Researcher: The target is a HEPN AbiU2-like domain-containing protein from Rhizobiaceae.

Target sequence: MDSADRLAVYAAQCANVHALEIARRQLRRSTNDALRTGNSVSADVHTKSLALVFCAWVEASFSKTIHTPKGFSLAEIAQIKAAIRDGSVVDGWERCIQLAFLKSAAKKSNFTANAKQRLRILIDLYVKDPSLIRNKVAHGQWKHALNRGNTKINSQITGSLQSLDLIKIELWFDCQKILCEIIELLIESPNRAFMASYWGMIERVEQIPVDRATWTMSSKRSRLKPKRAPSFS

Starting minibinder: MEKAFFRLLAMLLVNAMRNGQNVSVEEIHDKHFDGYKGDVGKEMVEQANKIREETKGMPREERAAEMLKRAFELSQ

Modeller: Every structure and outcome here is computed rather than measured, with each effect resting on how a structure prediction model scores the interface.

Researcher: The first design is Gln21Asn, in a binder loop where the glutamine just grazes the target's Gln156. What happens?

Modeller: The score is essentially level, so the starting design remains the running best. Asn21 rests more fully against Gln156, but that contact seems to count for little.

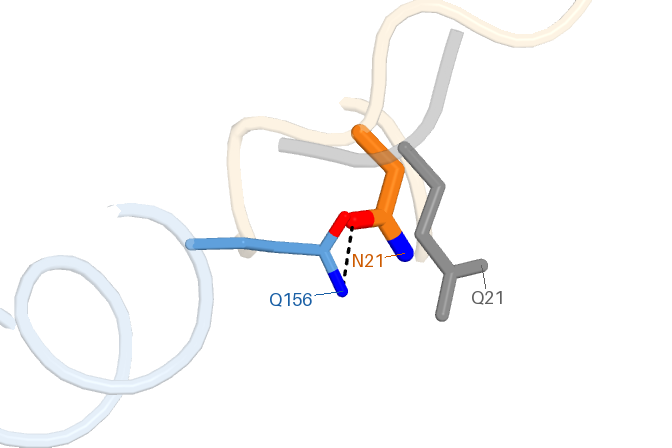
Gln21Asn beside target Gln156, with the old side chain gray, the new one orange and target residues blue. In every panel, a dashed line is a polar contact in that particular model; the description keeps to bonds found in a majority of the models.

Researcher: In the binder's first helix, Phe5 lies against target Asn114, Gln117 and Arg118. What does Phe5Glu do?

Modeller: It is expected to reduce affinity sharply, and Phe5 stays. The binder can no longer be placed reliably, so there are no new contacts to read. Glutamate could in principle pair with Arg118, but probably cannot replace a broad ring lying across these side chains.

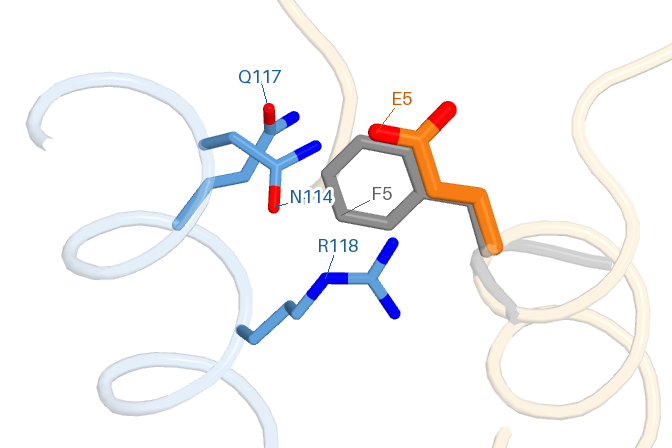
Phe5Glu laid onto the earlier design's pose, with target Asn114, Gln117 and Arg118.

Researcher: And Phe5Leu, facing those same target residues?

Modeller: That is also far inferior by the score and is dropped, again with no dependable binding geometry. Hydrophobicity alone appears insufficient. Taken together, the two swaps suggest that this spot needs the size or flat aromatic face of phenylalanine.

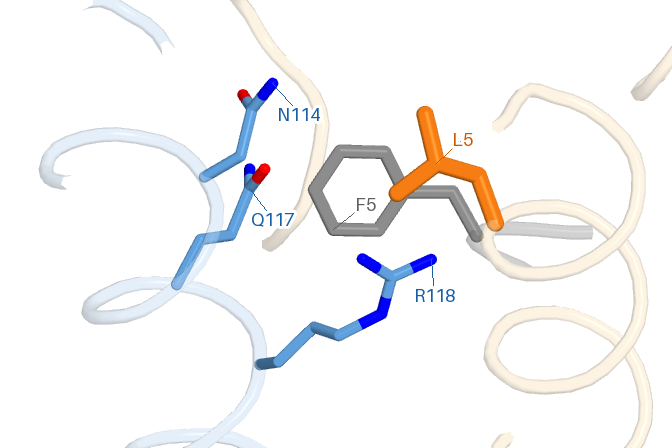
Phe5Leu with target Asn114, Gln117 and Arg118.

Researcher: What about Glu2His, at the start of the first helix, where the glutamate only brushes target Asn114?

Modeller: The modelled interaction is about as strong as before, and Glu2 is retained. His2 finds no consistent partner on the target, so this position is probably too peripheral for the swap to matter.

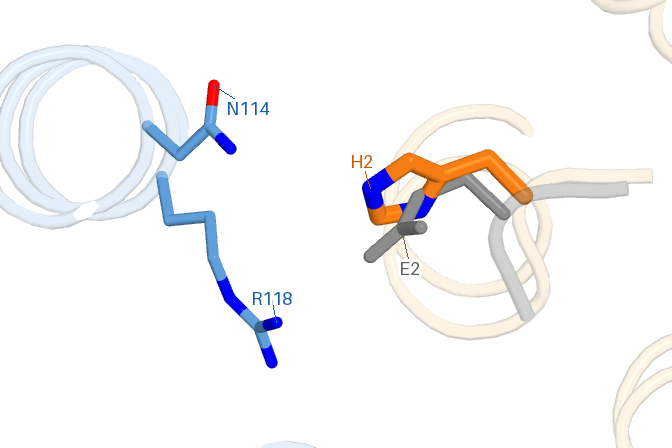
Glu2His near target Asn114 and Arg118.

Researcher: Further along that helix, Met11 sits against target Leu125 and Glu206. How does Met11Ile fare?

Modeller: It is expected to enhance affinity greatly, and this design becomes the running best. Ile11 keeps those contacts and adds target Pro209. Elsewhere, binder Arg18 gains a hydrogen bond to the backbone of target Ala213. Isoleucine is branched and less flexible than methionine, so it may fill the space between the target helices more snugly while giving up less freedom of motion.

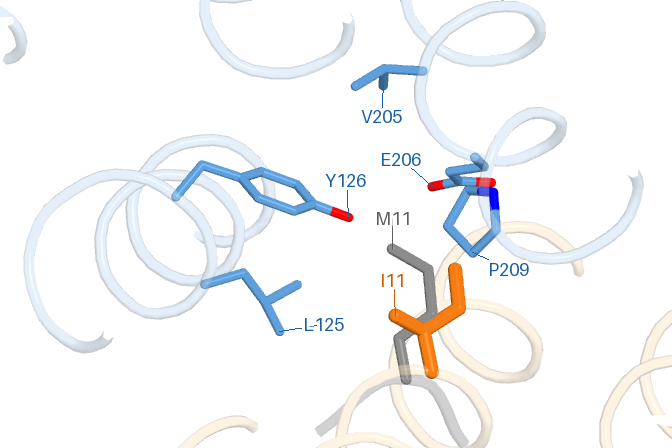
Met11Ile among target Leu125, Tyr126, Val205, Glu206 and Pro209.

Researcher: With Ile11 in place, binder Gln21 now rests on target Gln156. What does Gln21Asn do in this setting?

Modeller: It is computed to be neutral and is not carried forward. This time the shorter asparagine hardly reaches Gln156. That contact has now tightened in one design and loosened in another without consequence, which suggests it contributes little.

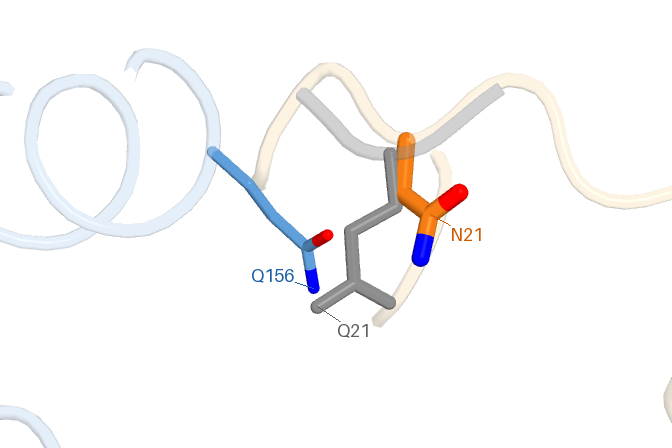
Gln21Asn in the Ile11 design, with target Gln156.

Researcher: Binder Tyr36, in a loop, hydrogen bonds to target Asn114. What comes of Tyr36Met?

Modeller: Predicted affinity hardly moves, so Tyr36 stays. Met36 makes no lasting contact with the target. Binder Arg7 settles against target Glu206, while binder Gln21 leaves target Gln156 and binder Lys31 moves away from the like-charged target Lys128. The tyrosine's hydrogen bond may be dispensable, or these shifts may offset its loss.

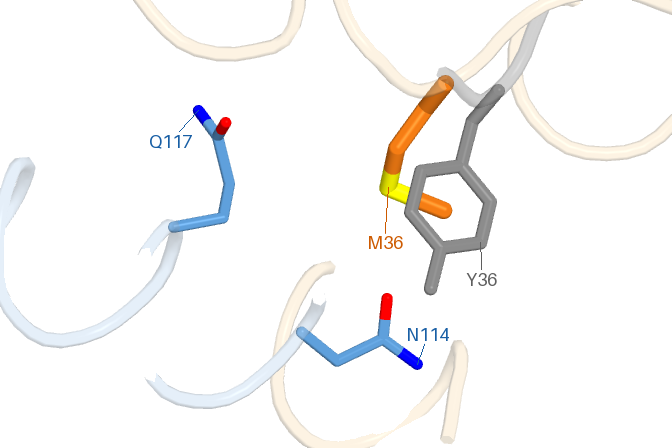
Tyr36Met near target Asn114 and Gln117.

Researcher: Binder Ile11 touches target Leu125, Glu206 and Pro209. How does Ile11Val compare?

Modeller: The modelled interaction gets much weaker, and the running best keeps Ile11. The binder's placement becomes too uncertain to assign contacts. Valine has the same branching but is one carbon smaller, so the likely problem is that it falls short of filling the space.

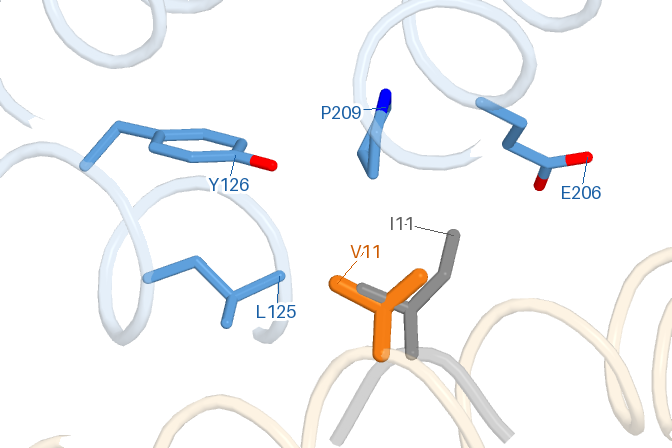
Ile11Val with target Leu125, Tyr126, Glu206 and Pro209.

Researcher: In the binder's second helix, His32 lies against target Ile121 and Asp124, hydrogen bonds to Asp124 and makes a backbone hydrogen bond with target Gln117. What about His32Arg?

Modeller: It is roughly equal by the score, and His32 remains. Arg32 keeps the Gln117 bond and the packing against Asp124, and forms salt bridges with target Asp124 and Asp129, but leaves Ile121. Binder Asn15 loses its own hydrogen bond to Asp129 and its contact with target Leu125, among other shifts. The new charge pairs may simply be a trade for interactions already there.

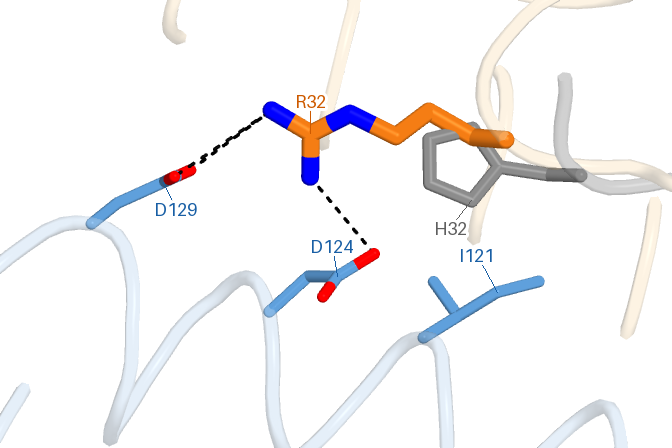
His32Arg with target Ile121, Asp124 and Asp129.

Researcher: Leu68, in the binder's fourth helix, leans on target Val210. What is the effect of Leu68Phe?

Modeller: No appreciable change in affinity is expected, so the swap is set aside. The ring spreads over target Pro209, Val210 and Ala213, and binder Arg7 and Arg18 pick up contacts. However, binder Ala65 loses touch with Ala213, and binder Asn15 loses its hydrogen bond to target Asp129. There seems to be room for bulk here, with no net reward.

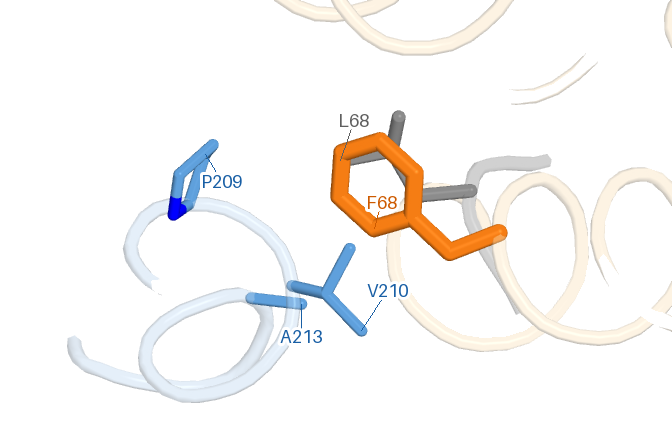
Leu68Phe against target Pro209, Val210 and Ala213.

Researcher: And Ile11Phe, where the isoleucine meets target Leu125, Glu206 and Pro209?

Modeller: It is computed to be highly unfavorable, so Ile11 stays. No trustworthy arrangement of the complex emerges. The rigid ring is probably too bulky. With valine apparently too small and methionine a poorer fit, this site seems to select for a particular hydrophobic shape.

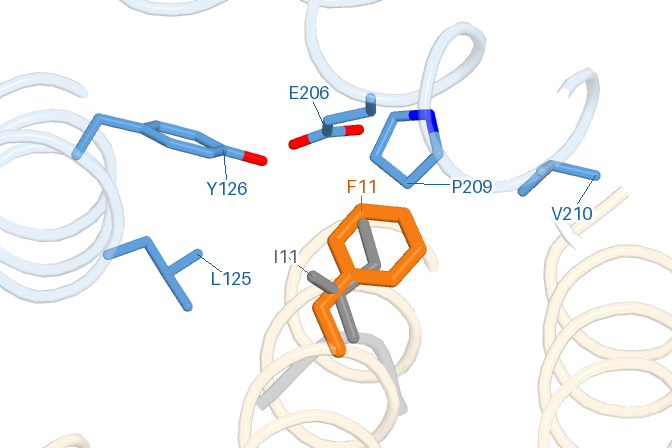
Ile11Phe among target Leu125, Tyr126, Glu206, Pro209 and Val210.

Researcher: Ala4, in the binder's first helix, makes only glancing contact with target Arg118 and Glu206. What does Ala4Ser do?

Modeller: The modelled interaction gets stronger, and the running best now carries both Ser4 and Ile11. Serine hydrogen bonds to Arg118 and Glu206 and nestles against Arg118 and target Trp199. A hydroxyl can both accept and donate hydrogen bonds, which likely suits a small gap between opposite charges. The gain comes even though binder Gln21 and Tyr36 lose their links to target Gln156 and Asn114.

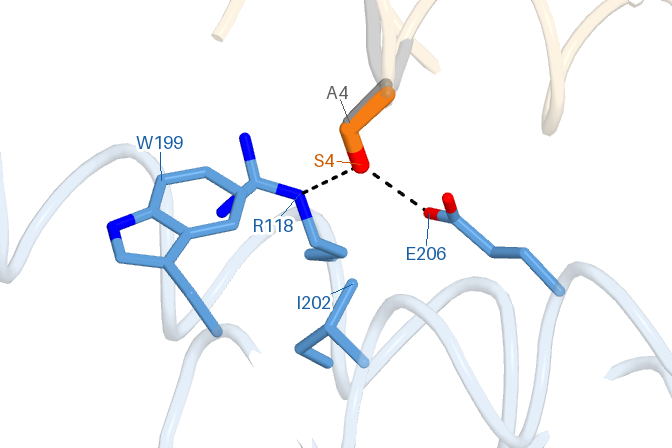
Ala4Ser with target Arg118, Trp199, Ile202 and Glu206.

Researcher: Binder Phe33 sits in a loop, touching target Ile121. How does Phe33Ile turn out?

Modeller: It scores on a par with the running best, which keeps Phe33. Ile33 still touches Ile121, and binder Phe5 gains contact with that residue as binder His32 loses it. The links made by binder Gln21 and Tyr36 also return. Unlike position 5, this position appears to manage as well with an aliphatic side chain as with a ring.

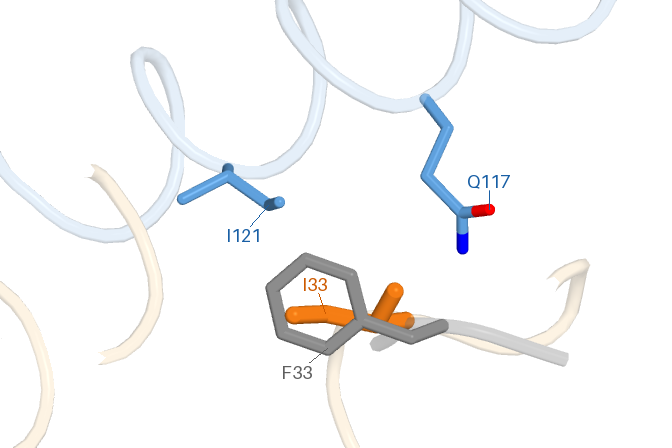
Phe33Ile near target Gln117 and Ile121.

Researcher: Back in the binder's first helix, Leu12 lies across target Ile121 and Leu125. What about Leu12Glu?

Modeller: It is expected to reduce affinity and is not kept. Glu12 only skims Ile121, and both it and binder Asn15 lose contact with Leu125. Binder Arg7 gains a salt bridge with target Glu206, but that probably cannot make up for putting a charge beside a hydrophobic patch that leucine covers.

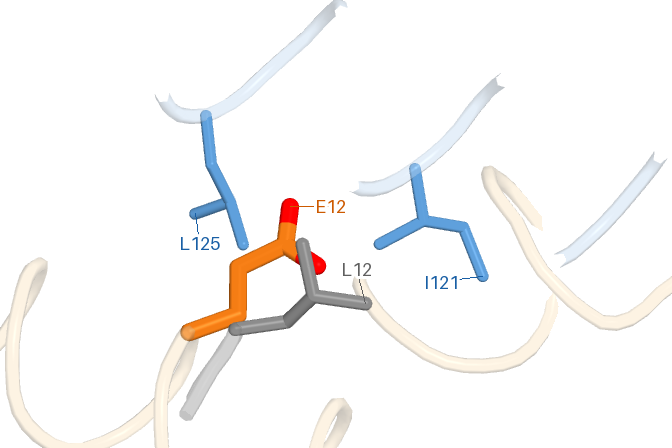
Leu12Glu with target Ile121 and Leu125.

Researcher: One helical turn away, binder Leu8 contacts target Arg118, Ile121 and Glu206. What happens with Leu8Asn?

Modeller: That design is far inferior by the score, so Leu8 stays. Asn8 hydrogen bonds to Arg118 and Glu206 and still touches Ile121. Binder Arg7 gains a salt bridge with target Glu203, while binder Ser4 comes away from target Trp199. Leucine probably covers Ile121 and the carbon stems of the charged residues in a way a small amide cannot. Ser4 bonds to the same partners, but it replaces an alanine with little packing to lose.

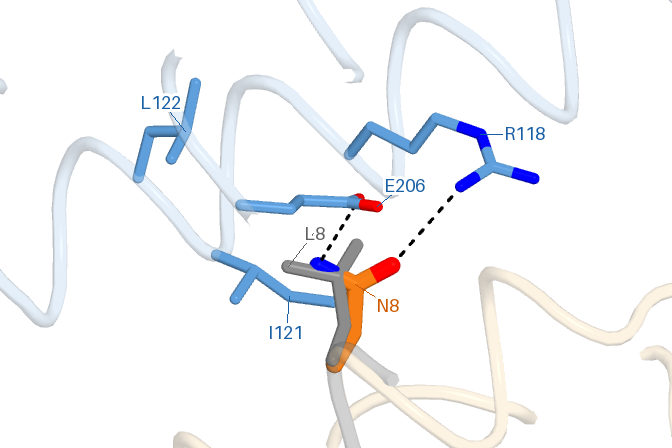
Leu8Asn among target Arg118, Ile121, Leu122 and Glu206.

Researcher: Which design is best overall?

Modeller: Ala4Ser + Met11Ile, which is far superior to the starting design by the score and has a confidently predicted interface.

Final sequence: MEKSFFRLLAILLVNAMRNGQNVSVEEIHDKHFDGYKGDVGKEMVEQANKIREETKGMPREERAAEMLKRAFELSQ

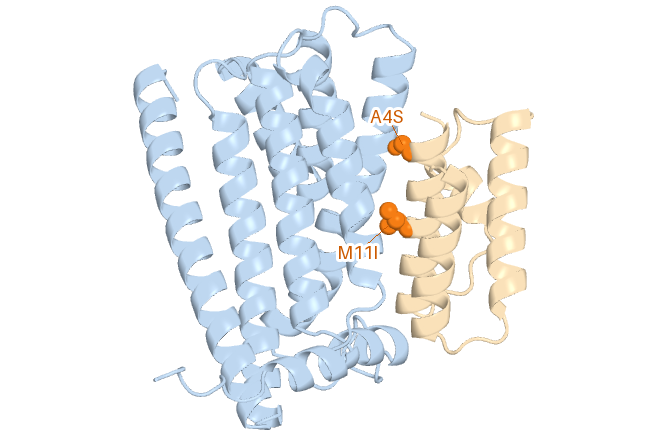
The whole final complex, with the target pale blue, the binder pale orange and the changed side chains, Ser4 and Ile11, as orange spheres.

Researcher: So what does this target want from a binder?

Modeller: The predictions favor an interface carried by one face of the binder's first helix. They prefer a small hydroxyl at position 4, bridging target Arg118 and Glu206, and an aromatic ring at 5, over target Asn114, Gln117 and Arg118. Leucines at 8 and 12 cover the target surface around Ile121 and Leu125, and isoleucine at 11 fits among target Leu125, Glu206 and Pro209.

The predictions disfavor trading the ring at 5 for leucine or glutamate, making position 11 smaller or bulkier, and putting a polar or charged side chain at 8 or 12, even when new hydrogen bonds or salt bridges appear. Binder positions 2, 21, 32, 33, 36 and 68 tolerate the swaps tried without benefit, so a close fit along the first helix appears to matter more than extra contacts around it.